A histidine on a strand of the target, set between two arginines and close to a cysteine-bearing loop, marks this binding site. The target is an ASCH domain-containing protein from Gammaproteobacteria, and the binder is a 66-residue minibinder that meets it with two helices. All structures and effects described here are computed predictions, unverified by experiment.

Target sequence: MIKKARNNELTKGLVMFYQTLKFTGSNFDRIHKGKTTTIRLGCKCFDLDKPVRLLNEDTNEEVAAQIIEVRHVRFFRLGLLDAVADGFNSEEELRAELERVYQKEVEEADIVTVIRFKKIWIRDDE

Starting binder: NEDLSGFSKAERKRIKLKQLRANYEVLSEALQDRIDNPGEGAARQIRMRKRMLKITAAKIAALEAQ

Predicted structure:
Amino acid sequence: MIKKARNNELTKGLVMFYQTLKFTGSNFDRIHKGKTTTIRLGCKCFDLDKPVRLLNEDTNEEVAAQIIEVRHVRFFRLGLLDAVADGFNSEEELRAELERVYQKEVEEADIVTVIRFKKIWIRDDE
Amino acid sequence: NEDLSGFSKAERKRIKLKQLRANYEVLSEALQDRIDNPGEGAARQIRMRKRMLKITAAKIAALEAQ
């Protein structure tokens, strides 16, 4: 009789964004296909106590998420599982995408930031 | 890498500690580099890197105590 409320609008007033992770459209689309990390060149830092906005730069679609882990490693330490978590099929695809996005060769000793996120369930009728 | 499903509890702890310690070393180096070569926005970046180091150190300590 009383139907469960499925209310995407509930999250608009409840989530405050203090930080944003911007994605190209293709990288953002991978978030819907199992991508659980984003890998950035350089040393990026985040407030782990606050939500983050995942933003599609091409469409302005937004997804609320919680950053659950941030790792700072040298690029050569990344392996196949890191590439898969980032939405790629191989380490070579990951390197190619980083080089395309940053318009430079990625060196083995470059510092990268691996950011693991978990989408906040915005369709939960809490 | 985070796929630890095939390892014992003790092995998972050892692997995670190794990862956290390596993470700490890289971040420490990045912090010192920004202190030595500041540039635009350095104060904020130094503050955030110190904060991440503190978080990482706490994770190491908590895991060691298990």

Every mutation is in the binder, and each mutant is compared with the parent sequence, the best design so far.

## Positions 19, 33 and 49

Would a mutant with glutamine 19 to lysine, aspartate 33 to glutamate and arginine 49 to glutamine hold the target more or less tightly than the parent sequence? Far less tightly, the model predicts. No reliable binding arrangement emerges. Of the three original residues, only Arg49 has steady contacts, against the target's Cys43 and Cys45, so disturbing them may contribute.

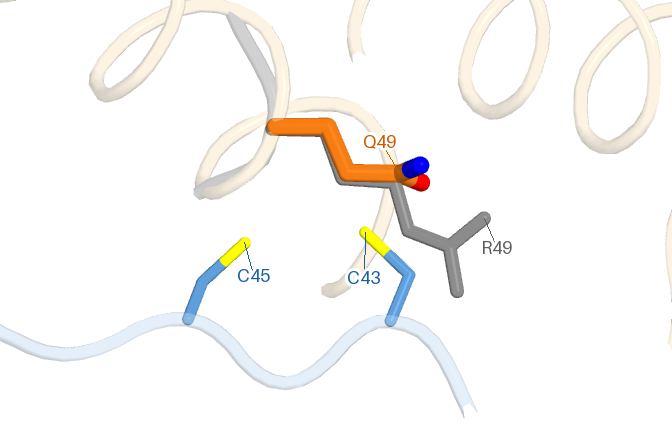
Arginine 49 to glutamine by the target's Cys43 and Cys45, with the old side chain gray, the new one orange and target residues blue. Here and below, any dashes link polar atoms that lie close in one sampled model; the description keeps to bonds found in a majority of the models.

## Positions 27 and 59

Do leucine 27 to phenylalanine and lysine 59 to leucine weaken the binder? Yes, predicted binding is far weaker, with no dependable placement. Leu27 rests against the target's His72, where a rigid ring might crowd the fit, while Lys59 only grazes the target's Leu48.

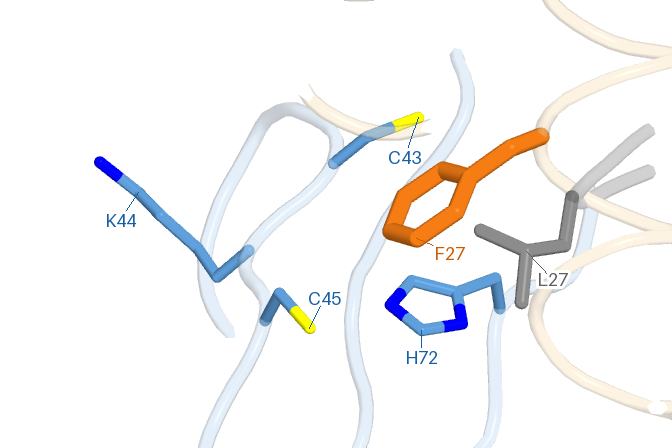
Leucine 27 to phenylalanine beside the target's His72, Cys43 and Cys45.

## Positions 2 and 51

What happens with glutamate 2 to arginine and arginine 51 to lysine? Predicted binding increases, and this becomes the parent sequence. Lys51 preserves the salt bridge to the target's Asp47. Arg2 makes no lasting contact, but removing Glu2 may relieve repulsion from the target's Glu69.

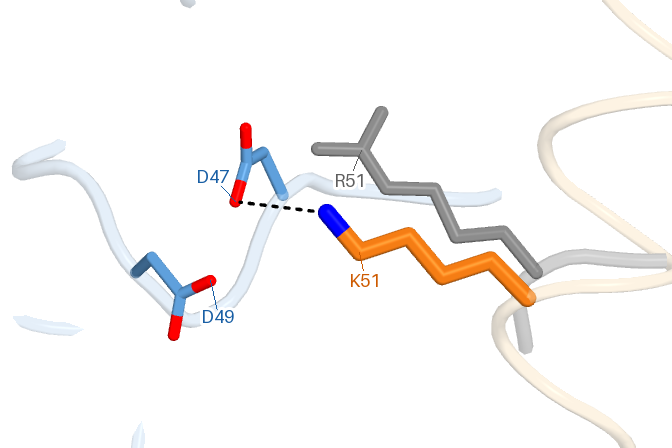
Arginine 51 to lysine near the target's Asp47 and Asp49.

## Positions 27 and 48

Is a mutant with leucine 27 to valine and methionine 48 to glycine likely to gain or lose affinity? It is expected to lose a great deal. Val27 still reaches the target's His72, but Gly48 gives up methionine's packing against the target's Cys45 and Phe46. The binder's Val26 and Ile55 also shed contacts, suggesting a looser fit.

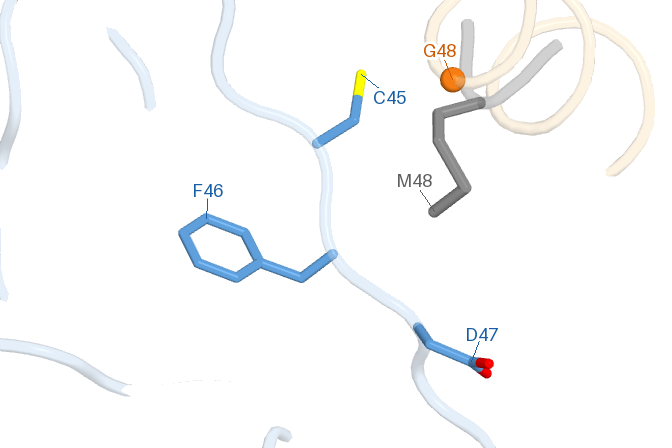
Methionine 48 to glycine by the target's Cys45, Phe46 and Asp47.

## Positions 3 and 45

Is there any benefit from aspartate 3 to valine and glutamine 45 to valine? None; they are a large predicted liability. Asp3 only brushes the target's Leu81, and neither Gln45 nor the new valines engage the target steadily. The contacts do not explain this loss.

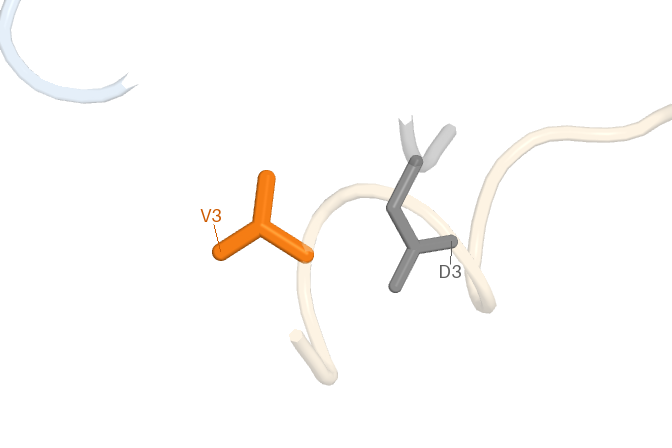
Aspartate 3 to valine, with the old binder laid onto the new pose and no target residue close enough to draw.

## Positions 49 and 52

Would arginine 49 to lysine and methionine 52 to glutamine help or hurt? They hurt predicted binding badly, leaving no credible complex. Met52 lies against the target's Cys45 and Val70, a greasy patch that probably suits a polar amide poorly. Changing Arg49, which rests on the target's cysteine loop, could also matter.

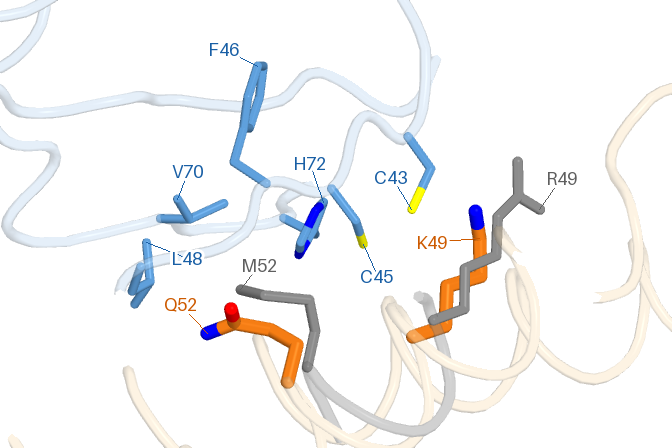
Methionine 52 to glutamine and arginine 49 to lysine near the target's Cys43, Cys45 and Val70.

## Positions 22 and 23

Do alanine 22 to glycine and asparagine 23 to serine give a weaker binder? A stronger one, in fact, by prediction, and both carry forward. Where Asn23 skims the target strand, Ser23 hydrogen bonds to the backbone of its His72, which Gly22 now touches lightly. The binder's Met52 gains packing against the target's Phe46 and Leu48. Smaller side chains may let the helix settle closer.

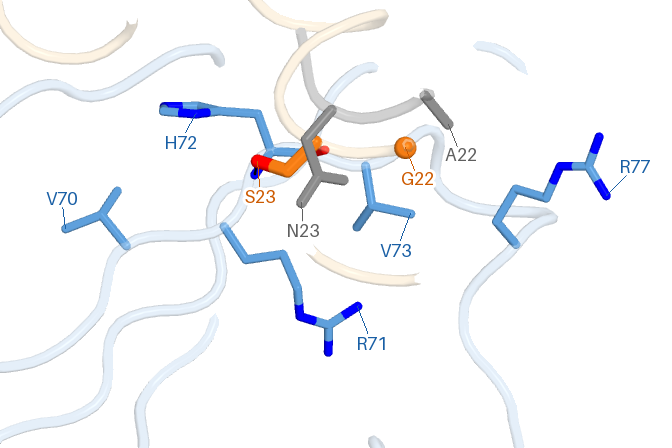
Asparagine 23 to serine and alanine 22 to glycine along the target's Arg71, His72 and Val73.

## Positions 18 and 19

What follows from lysine 18 to arginine and glutamine 19 to arginine? Predicted binding stays put, as does the parent sequence. Position 18 stays unengaged, while Arg19 turns a glancing contact with the target's Arg71 into packing, despite their like charges. The binder's Lys16 loses its salt bridge to the target's Glu69 but also its unfavorable proximity to Arg116, so the effects may cancel.

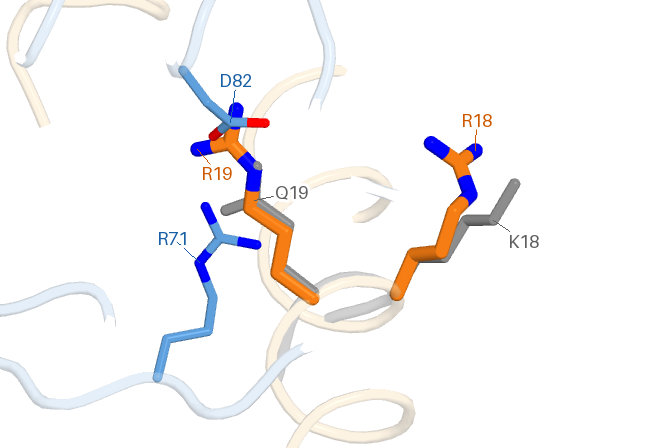
Glutamine 19 to arginine and lysine 18 to arginine, with the target's Arg71 and Asp82.

## Positions 16, 23 and 51

Should affinity rise or fall with lysine 16 to leucine, serine 23 to aspartate and lysine 51 to arginine? It is expected to fall. Arg51 still pairs with the target's Asp47, but Leu16 cannot pair with its Glu69. Asp23 trades the backbone hydrogen bond for a salt bridge to the target's Arg71, and the binder's Met52 loses packing. A close fit may matter more here than a new charge pair.

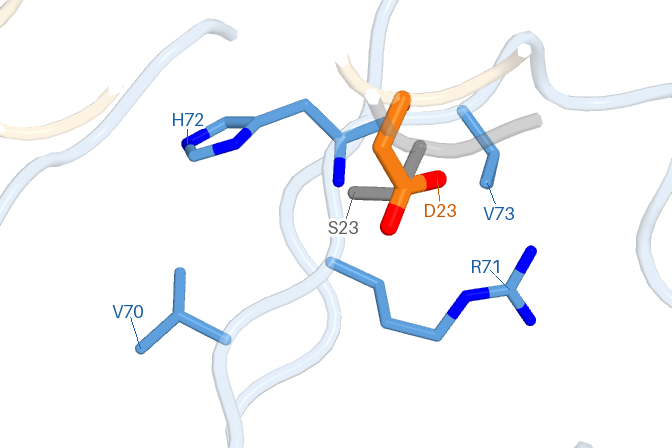
Serine 23 to aspartate beside the target's Arg71 and His72.

## Positions 48, 55 and 59

Is anything gained from methionine 48 to glutamine, isoleucine 55 to glutamate and lysine 59 to glutamate? No, predicted binding suffers. Gln48 keeps contact with the target's Cys45 but loses its Phe46. Both glutamates graze the target's Leu48, plausibly an unwelcome place for acids, since its neighbors are aspartates.

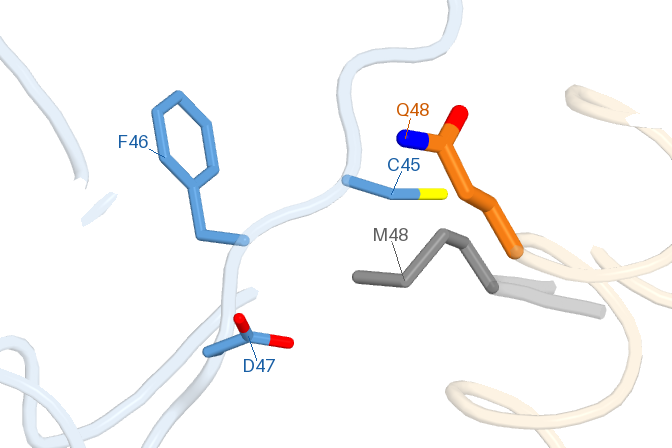
Methionine 48 to glutamine by the target's Cys45, Phe46 and Asp47.

## Positions 19, 49 and 51

How would a mutant with glutamine 19 to glutamate, arginine 49 to phenylalanine and lysine 51 to histidine compare with the parent sequence? It binds far worse in the model, which cannot place it with confidence. Mostly neutral histidine is probably a poor substitute for lysine opposite the target's Asp47, and phenylalanine may fit awkwardly against the cysteine loop.

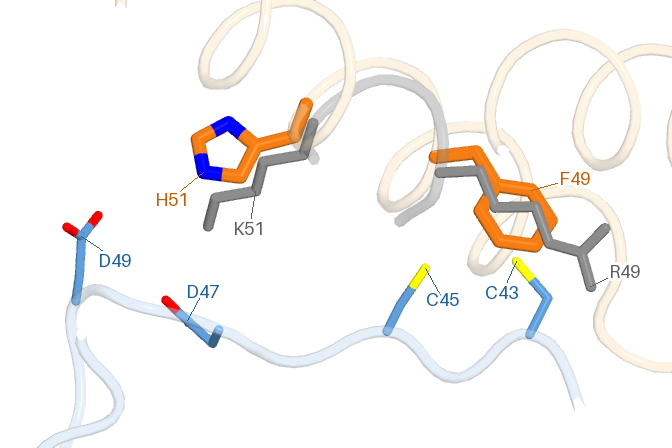
Arginine 49 to phenylalanine and lysine 51 to histidine near the target's Cys43, Cys45, Asp47 and Asp49.

## Positions 19 and 55

Do glutamine 19 to arginine and isoleucine 55 to leucine weaken binding? No, it is predicted to be equivalent, and neither is kept. Arg19 again lies against the target's Arg71, and Leu55 meets the target's Leu48 more fully than isoleucine does. The binder's Met52 loses that same leucine and Lys16 its salt bridge, perhaps offsetting the gains.

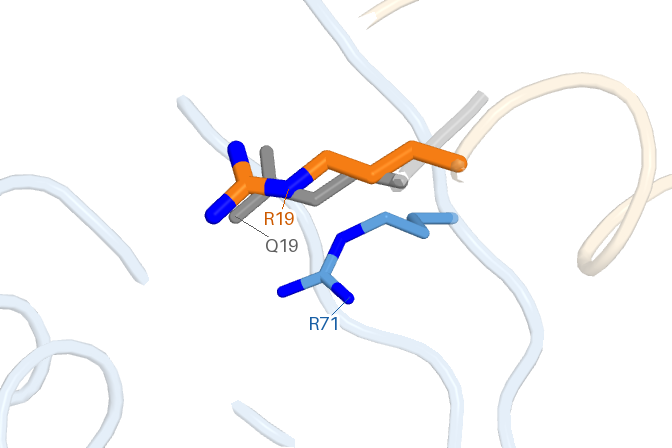
Glutamine 19 to arginine beside the target's Arg71.

## Positions 16 and 49

What happens with lysine 16 to alanine and arginine 49 to tryptophan? Predicted binding drops sharply, and no convincing complex forms. Some other mutants lose the Lys16 salt bridge without net harm, so suspicion leans toward the bulky tryptophan beside the target's Cys43 and Cys45.

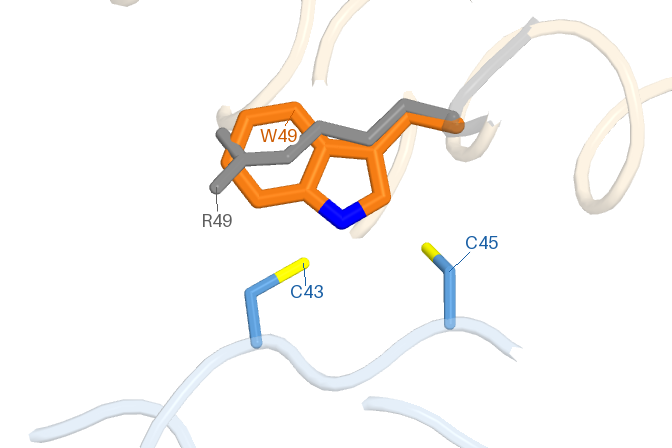
Arginine 49 to tryptophan near the target's Cys43 and Cys45, with the mutant laid onto the earlier design's pose.

## Positions 26 and 59

Is affinity likely to grow or shrink with valine 26 to serine and lysine 59 to tyrosine? It is expected to shrink greatly, with the binder's position left uncertain. Val26 nestles among the target's His72, Val73 and Ile111, a largely nonpolar surface that serine would cover poorly. Lys59 is peripheral, though tyrosine there could contribute.

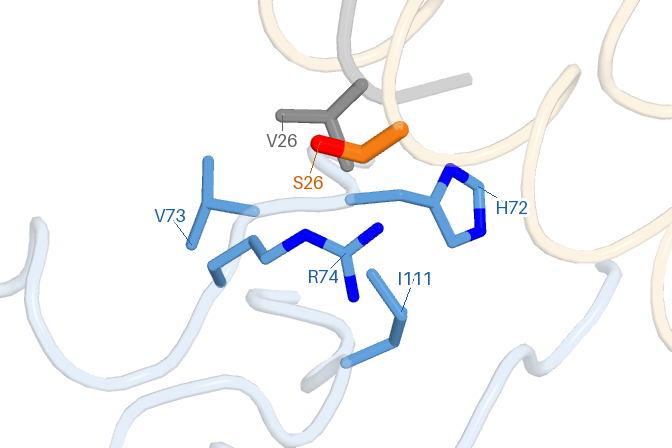
Valine 26 to serine among the target's His72, Val73 and Ile111.

## Positions 2, 19 and 49

Is there any benefit from arginine 2 to leucine, glutamine 19 to arginine and arginine 49 to proline? Yes, a predicted benefit, making this the parent sequence. Position 2 stays unengaged, and Arg19 packs against the target's Arg71 as the Lys16 salt bridge disappears. Pro49 retains contact with the target's Cys45 but releases its Cys43, whose backbone now hydrogen bonds to the binder's Arg34. Compact proline may make room for this, though its effect is not isolated.

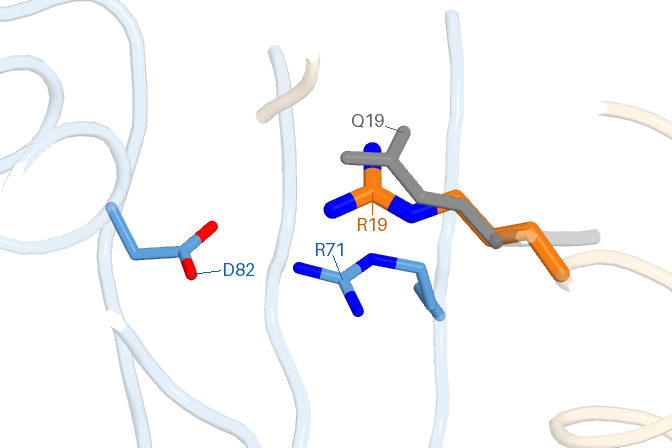
Glutamine 19 to arginine, with the target's Arg71 and Asp82.

## Positions 27 and 29

Would leucine 27 to alanine and glutamate 29 to lysine improve or impair binding? They impair it severely in the prediction, which yields no trustworthy arrangement. Alanine probably falls short of the target's His72, and lysine puts a like charge where Glu29 pairs with the target's Arg74.

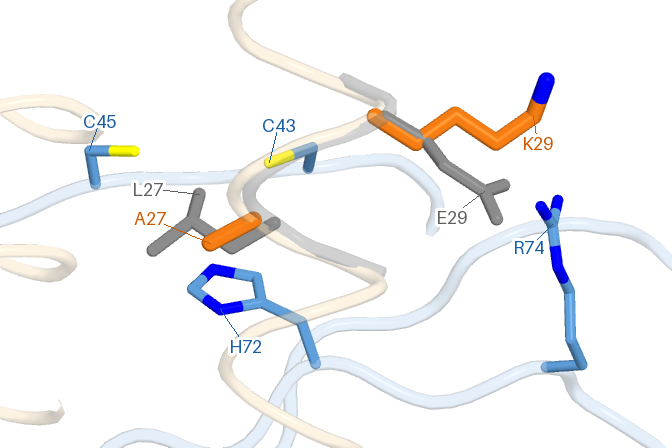
Leucine 27 to alanine and glutamate 29 to lysine near the target's His72 and Arg74, with the mutant laid onto the earlier design's pose.

## Positions 19 and 51

Do arginine 19 to tyrosine and lysine 51 to alanine make a weaker binder? Yes, far weaker by prediction, with no settled binding mode. Alanine cannot replace Lys51's salt bridges to the target's Asp47 and Asp49, a plausible cause, though tyrosine may also sit poorly against the target's Arg71.

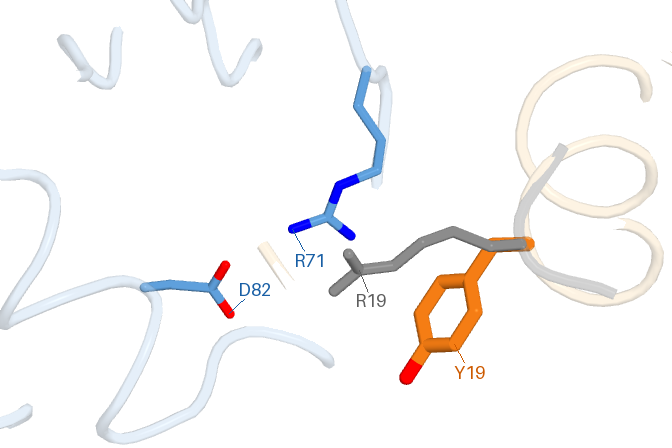
Arginine 19 to tyrosine near the target's Arg71 and Asp82, with the mutant laid onto the earlier design's pose.

## What does this target want?

The best design carries Leu2, Arg19, Gly22, Ser23, Pro49 and Lys51. It is predicted to bind far better than the start, through a confidently modelled interface.

Final binder: NLDLSGFSKAERKRIKLKRLRGSYEVLSEALQDRIDNPGEGAARQIRMPKKMLKITAAKIAALEAQ

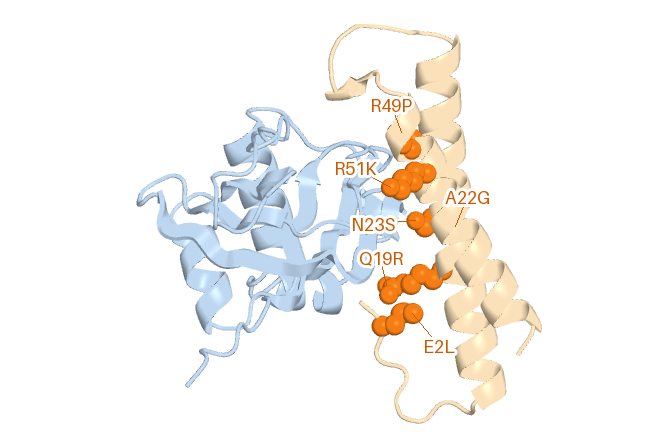
The final complex, with the target pale blue, the binder pale orange and side chains that differ from the start as orange spheres.

Because the mutations come in groups, individual preferences are inferences. On the binder's first helix, the predictions favor small residues at 22 and 23, with serine bonding to the backbone of the target's His72. They also favor aliphatic Val26 and Leu27 against that histidine, Glu29 opposite the target's Arg74, and Arg34 reaching the backbone of its Cys43.

On the second helix, they favor methionines at 48 and 52 over the target's Cys45 and Phe46, proline at 49, a positive charge at 51 for the target's aspartates, and an aliphatic residue at 55. They disfavor polar or much smaller replacements at the nonpolar contacts, aromatic rings at 27 and 49, and removing the charges at 29 and 51.